# Nanobody variants against a Chloroflexota MoaD/ThiS family protein

Target, a MoaD/ThiS family protein from Chloroflexota: MRPKVKFILAGLLSKYAQGRREVEIEGGLTVERALEVLGIPSPMVGIVLVNGVQVTKDYFLQGDEVVKLVPLIGGG

Starting nanobody, numbered sequentially along the chain: QVQLQESGGGLVQPGGSLRLSCAASGSISSINNMGWYRQTPGNQRELVATIYADGGRYYADSLKGRFTISRENAENTVYLQMNSLKPEDTAIYYCKYSEIDSSGILNPYWGQGTQVTVSS

Predicted complex (target, then binder):
């Protein structure tokens, strides 16, 4: 059994998960690959926080992390 | 378990059109999204188009409006209409289906892939 990664979907990103604020997937993948699994378009994600620390989308998720995805908001 | 059956790939000349289809069958609980990805040798899969449970659609910017994703009213079949095809569209196209179970775990399912080749 592979440990799961919990994703917290801030703002409008929850629409990609049927309105859920939290969703889990299996670990063992990069953040970018996880976005593919989640069905969240990578360009819609502006900030990635792994256990409260900002990382790039190349960060490798082992499992048991809490990942917060913050949407990219245009016009800033 | 969910099973995906892709069809519609093939060889086509530049400027031509193809329509891919993907039918999902099996024990389907709650469809989160269905979509298409493509992959060329030596490269990572890239998103082509996704249709979500609320009917919203997303297309990769590189498509420039040439592809249209649609879903049959039964919501178990998704289509990708590909128009104005270019040699750079040559790839294996994969159908993806995902569902979120009652525990909030998202489970992805991938098709076997269908080859699209755009060549004169």
């Amino acid at each position: 059994m592979r440990p799961k990664v919990k994703f917290i979907l801030a703002g409008l990103l929850s629409k990609y998960a049927q309105g859920r604020r939290e969703v889990e997937i299996e670990g063992g993948l990069t953040v970018e690959r996880a976005l593919e699994v989640l069905g969240i378009p990578s360009p819609m994600v502006g900030i990635v926080l792994v256990n409260g620390v900002q990382v790039t989308k190349d960060y490798f998720l082992q499992g048991d992390e809490v990942v917060k995805l913050v949407p990219l908001i245009g016009g800033g | 378990q969910v099973q995906l059956q892709e069809s519609g790939g093939g060889l086509v000349q530049p400027g031509g059109s193809l329509r891919l289809s993907c039918a999902a069958s099996g024990s389907i609980s709650s469809i989160n999204n269905m979509g298409w990805y493509r992959q060329t040798p030596g490269n990572q899969r890239e998103l082509v188009a996704t249709i979500y449970a609320d009917g919203g659609r997303y297309y990769a910017d590189s498509l420039k409006g040439r592809f249209t994703i649609s879903r049959e009213n039964a919501e178990n079949t998704v289509y990708l209409q590909m128009n104005s095809l270019k040699p750079e569209d040559t790839a294996i196209y994969y159908c993806k289906y995902s569902e979120i179970d009652s525990s909030g775990i998202l489970n992805p399912y991938w098709g076997q892939g269908t080859q699209v080749t755009v060549s004169s």

All structures and binding outcomes below were computed, not measured.

## CDR1 and the other binding loops

I to K at position 31 rendered the binder less potent in the prediction. I31 had only grazed target Q18, and the K31 backbone hydrogen-bonded to it. However, binder Y52 lost its hydrogen bond to the target G39 backbone, which may have outweighed that gain.

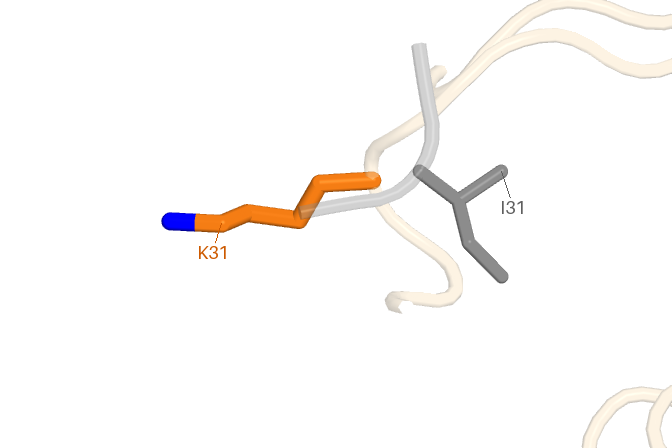
I to K at position 31, with the old side chain gray and the new orange; target residues, blue in other close-ups, are too distant to appear. In every panel, a dashed line is a polar contact in that particular model; the text goes by what most predictions agree on, which may be fewer bonds.

The variant with I to A at position 100, G to Y at 104 and I to R at 105 was predicted to bind far less tightly than the parent. It could not be placed reliably on the target. I100 had rested against target A17, Q18 and R20, G104 had made a backbone pairing with target E24, and I105 had touched target K4. Lost packing, added bulk or charge repulsion could each have contributed.

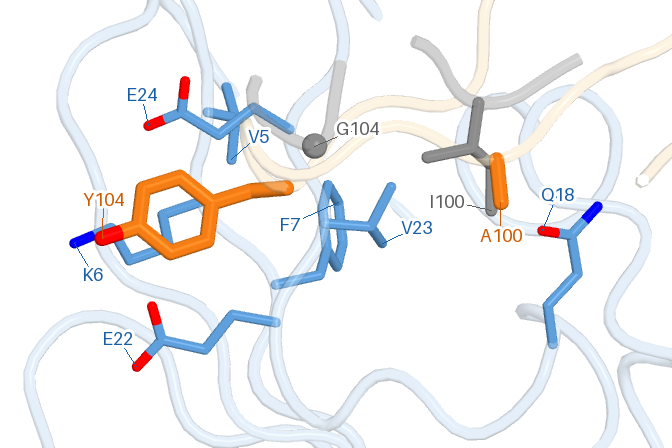
I to A at position 100 and G to Y at 104, overlaid on the parent's pose near target Q18, E22 and E24.

For predicted binding, I to V at position 31 with N to S at 32 was very harmful. No dependable complex emerged. I31 had contributed little contact, whereas N32 had hydrogen-bonded to the target Y16 backbone, which a shorter serine might not reach.

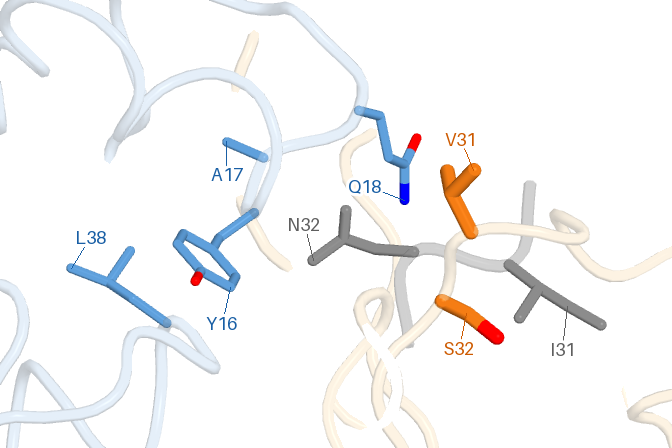
I to V at position 31 and N to S at 32, beside target Y16, A17 and Q18.

Y to V at position 58 with L to F at 106 made the modelled binder much less potent, leaving its placement uncertain. Y58 had lain against target P41, and L106 among the hydrophobic target residues V23, I25, V37 and L38. Valine offers less surface, and phenylalanine may have crowded a site suited to leucine.

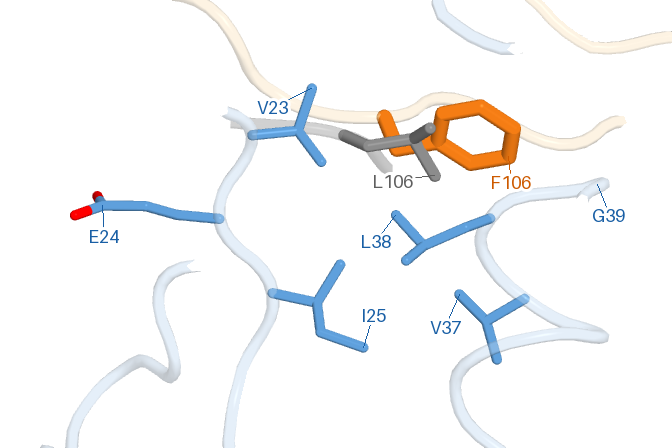
L to F at position 106, among target V23, I25, V37 and L38.

With I to K at position 31 and E to N at 99, the complex was predicted to be tighter than the parent's. The K31 backbone again bonded to target Q18, as now did that of binder I100. N99 brushed Q18, whereas E99 had lacked a steady contact. Since K31 alone had fared worse, the neutral amide at 99 probably made the difference. Both mutations entered the new parent.

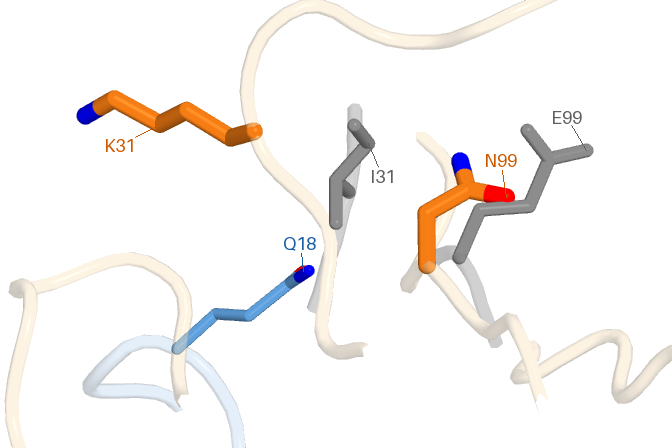
I to K at position 31 and E to N at 99, near target Q18.

## CDR3 along the target's helix and strand

For computed binding, K to F at position 96 with P to A at 108 was highly detrimental. K96 had touched target V37 and hydrogen-bonded to the backbone of E36 and V37, as suits an amine facing carbonyls at a helix end. F96 held no steady contact, A108 kept little of proline's contact with V37, and binder Y58 lost target M44.

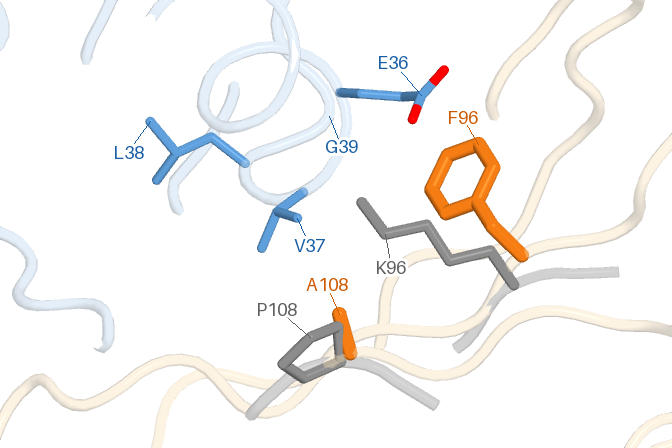
K to F at position 96 and P to A at 108, beside target E36 and V37.

N to D at position 32, S to W at 98 and D to S at 101 sharply reduced predicted potency. W98 gained a hydrogen bond to the target L38 backbone and contact with G39. Position 32, already only skimming target Q18 in this parent, still did so, and S101 kept the backbone bond to target R20. Binder N33, however, lost the bond it had been making to the target Y16 backbone, so the new contacts may have come at the expense of the existing fit.

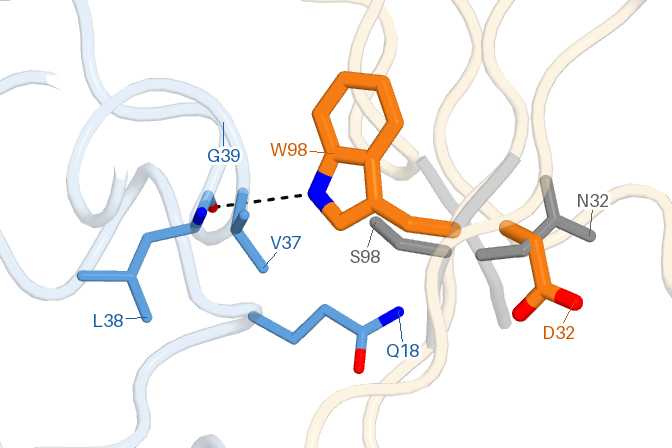
S to W at position 98 and N to D at 32, with target Q18, L38 and G39.

The variant combining K to F at position 96, I to R at 100 and G to W at 104 was expected to bind far more weakly than the parent. Its position on the target was unresolved. It removed the hydrogen-bonding amine of K96, put a positive charge where I100 had met target R20 and V23, and added bulk beside the backbone pairing with target E24.

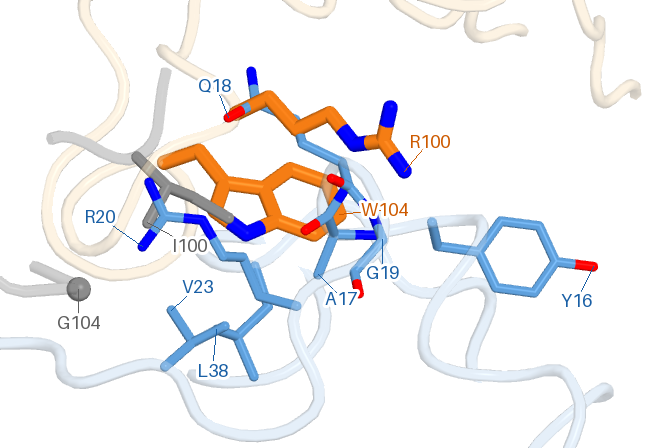
G to W at position 104 and I to R at 100, overlaid on the parent's pose near target Q18, R20 and V23.

For predicted binding, G to N at position 104 was beneficial. N104 preserved the backbone pairing with target E24 while adding a hydrogen bond to target R20 and contact with E22. A compact, neutral amide plausibly suited this patch of mixed charges. This variant became the parent.

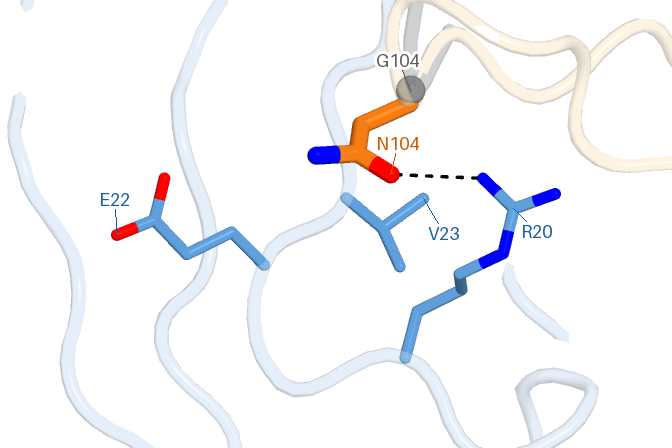
G to N at position 104, beside target R20, E22 and V23.

I to V at position 28, A to S at 53 and N to S at 107 rendered the modelled binder more potent. Positions 28 and 107 had no steady target contact before or after, and 53 stayed marginal to target Q18. Binder N99 gained a hydrogen bond to Q18, suggesting an indirect effect that could not be assigned to one mutation. All three were carried forward.

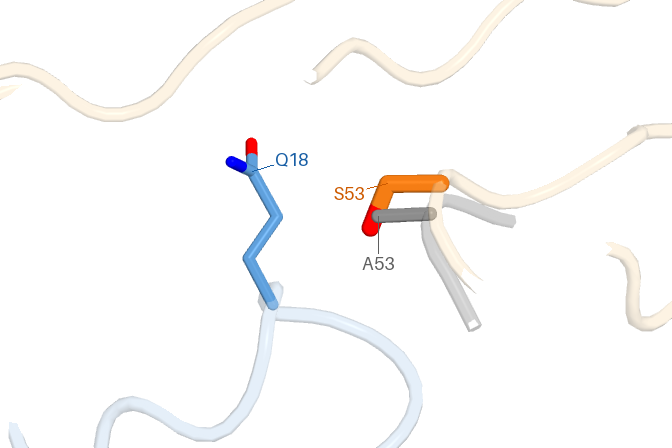
A to S at position 53, near target Q18.

## CDR2 and the neighboring loops

With Y to K at position 52, N to D at 99 and L to F at 106, the predicted complex was much weaker than the parent's. No reliable binding arrangement was found. The mutations removed the Y52 ring from target Y16, charged the residue bonded to target Q18 and enlarged the one in the hydrophobic patch. Any of these could have mattered.

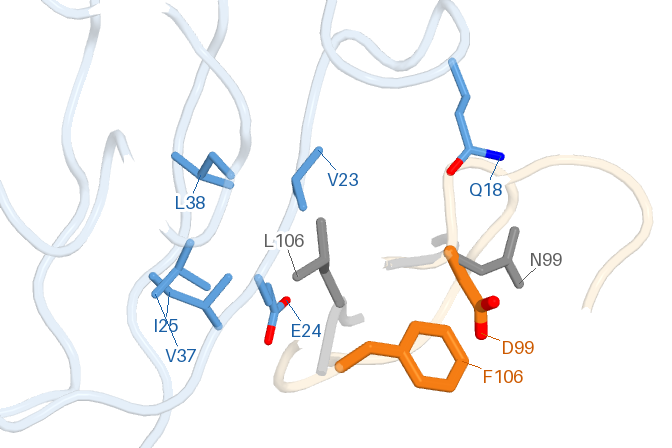
L to F at position 106 and N to D at 99, overlaid on the parent's pose near target Q18, V23 and L38.

For modelled binding, Y to F at position 52, Y to I at 58 and D to R at 101 were together very damaging. The binder could not be positioned with confidence. F52 lacked the hydroxyl that presumably bonded to target G39, I58 replaced the ring lying on target P41 and M44, and R101 brought like charge near target R20.

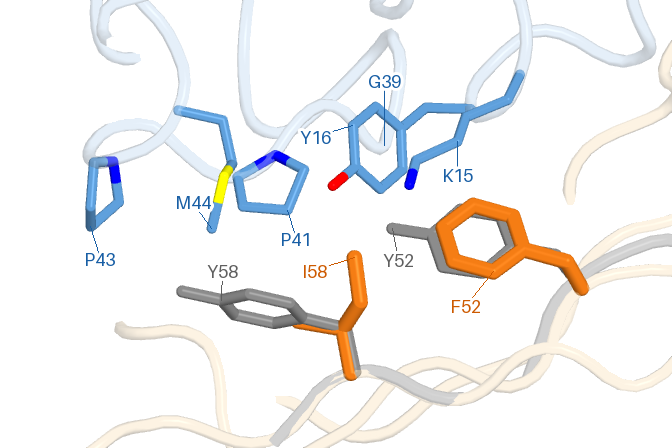
Y to F at position 52 and Y to I at 58, overlaid on the parent's pose near target Y16, G39, P41 and M44.

N to F at position 33 left the binder far less potent in the prediction. No trustworthy placement remained. N33 had hydrogen-bonded to the target Y16 backbone, and a bulky nonpolar ring probably could neither fit there nor replace that bond.

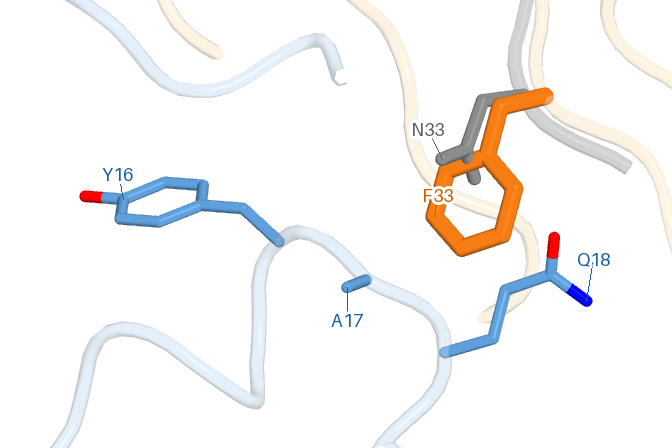
N to F at position 33, overlaid on the parent's pose beside target Y16, A17 and Q18.

The variant with N to S at position 99, D to P at 101 and I to L at 105 was computed to bind much less tightly than the parent. It had no well-defined orientation on the target. Serine may have fallen short of target Q18, and proline, lacking a backbone NH, may have disrupted the bond to target R20. The mutation beside target K4 was conservative, but was not tested alone.

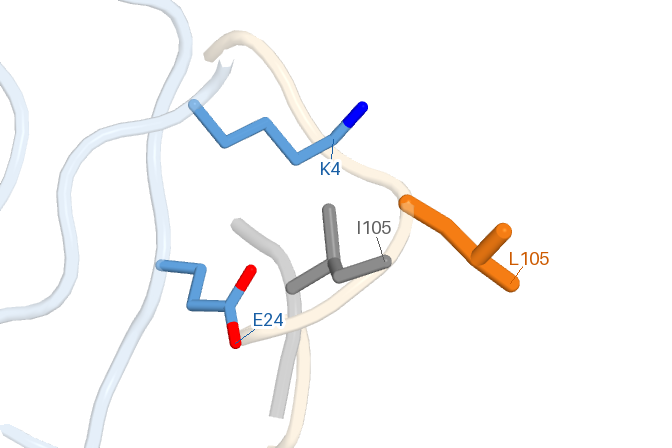
I to L at position 105, overlaid on the parent's pose with target K4 and E24.

For predicted binding, Y to H at position 52 with N to L at 104 was strongly unfavorable. The model gave no dependable complex. Histidine may have been too short to span target Y16 and G39, and leucine's side chain could not hydrogen-bond to target R20 as asparagine's could.

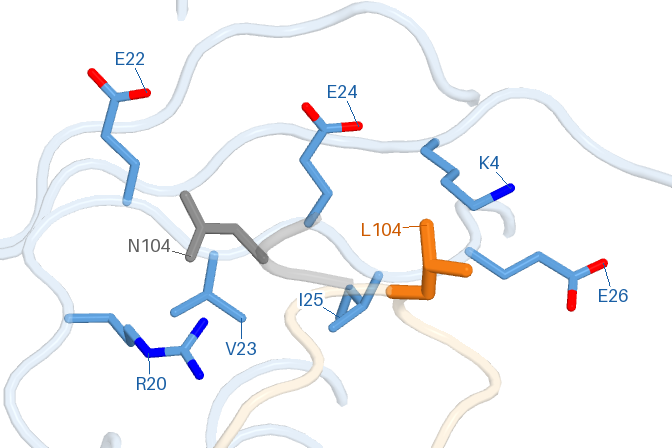
N to L at position 104, overlaid on the parent's pose near target R20, E22 and E24.

## The surface around target Y16 and R20

I to K at position 100 greatly lowered predicted potency and left the binder's placement in doubt. I100 had nestled against target A17, Q18, R20 and V23, with backbone bonds to Q18 and R20. Lysine probably sacrificed that branched, nonpolar fit while placing a positive charge beside R20.

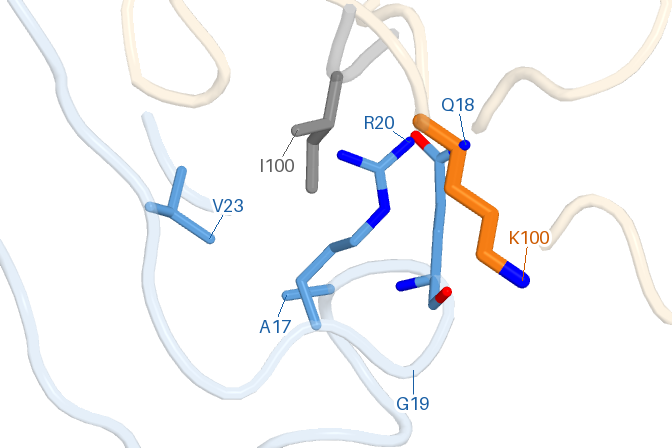
I to K at position 100, overlaid on the parent's pose among target A17, Q18, R20 and V23.

The variant with Y to D at position 52 was predicted to bind less tightly than the parent. D52 lost the contacts with target Y16 and G39 and only grazed K15. Binder L47 gained contact with target P41, but binder N33, Y37 and N99 lost their hydrogen bonds to target Y16, E36 and Q18, respectively. The tyrosine therefore seemed to help seat the wider interface.

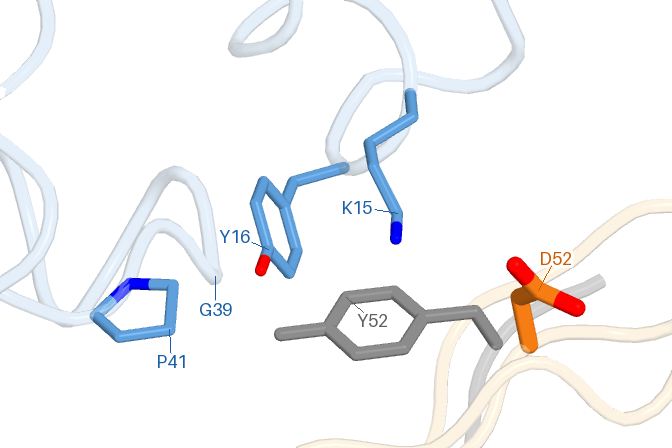
Y to D at position 52, with target K15, Y16, G39 and P41.

For computed binding, Y to W at position 52 with L to K at 106 was severely harmful. No credible arrangement was obtained. Tryptophan remained aromatic but lacked tyrosine's hydroxyl, while lysine introduced a charge where L106 had met target V23, I25, V37 and L38, a likely cost.

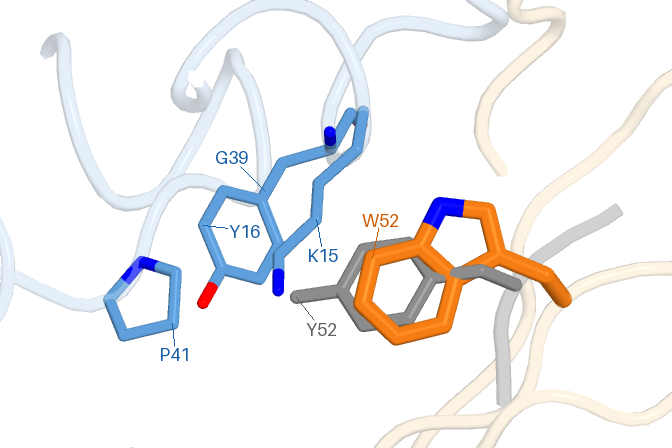
Y to W at position 52, overlaid on the parent's pose near target Y16, G39 and P41.

N to T at position 33, D to S at 101 and N to G at 104 rendered the modelled binder less potent. T33 lost the bond to target Y16, and G104 lost target R20 and E22, although the backbone bonds at 101 and 104 survived. Binder Y37 and I100 also lost hydrogen bonds to target E36 and R20, respectively. Backbone pairing apparently did not compensate for these losses.

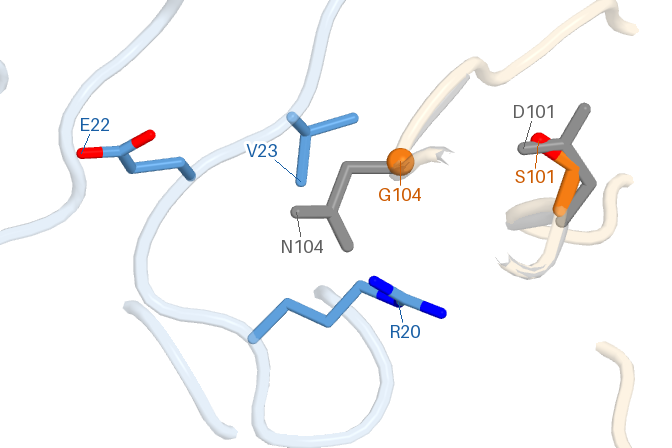
N to G at position 104 and D to S at 101, beside target R20, E22 and V23.

## The complete interface

The best design carried V28, K31, S53, N99, N104 and S107. It was predicted to bind far better than the starting nanobody, with a confidently modelled interface.

Its sequence: QVQLQESGGGLVQPGGSLRLSCAASGSVSSKNNMGWYRQTPGNQRELVATIYSDGGRYYADSLKGRFTISRENAENTVYLQMNSLKPEDTAIYYCKYSNIDSSNILSPYWGQGTQVTVSS

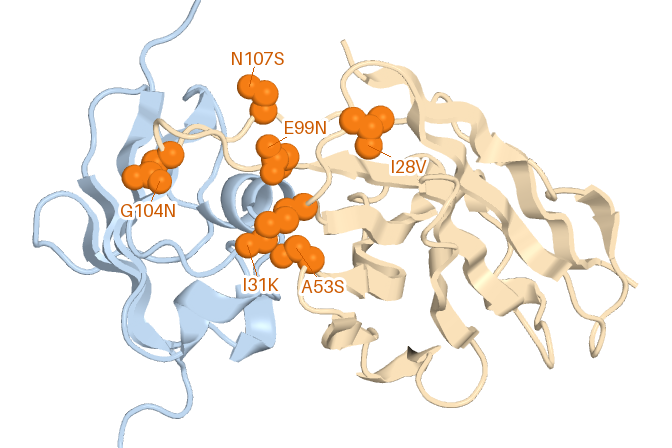
The final complex, with the target pale blue, the binder pale orange and side chains that differ from the start as orange spheres.

The predictions favored a CDR3 that paired its backbone with target Q18, R20 and E24 and presented aliphatic side chains: I100 against target A17, R20 and V23, and L106 against V23, I25, V37 and L38. They also favored compact amides at binder positions 33, 99 and 104, hydrogen-bonding to the target Y16 backbone, Q18 and R20, respectively.

Binder Y52 supplied both a ring for target Y16 and a hydrogen bond to G39, while Y58 covered target P41 and M44. The target helix around E36 and V37 was held by binder K96 and P108, with framework Y37, R45 and W110 all meeting E36, R45 through a salt bridge.

The clearest things to avoid, from single mutations, were lysine at 100, phenylalanine at 33 and aspartate at 52. Variants replacing K96, Y58 or L106, or putting large hydrophobic residues at 104, also fared poorly in the predictions, though always alongside other mutations. Overall, the predictions favored preserving the hydrophobic contacts and adding small, neutral hydrogen-bonding groups around them.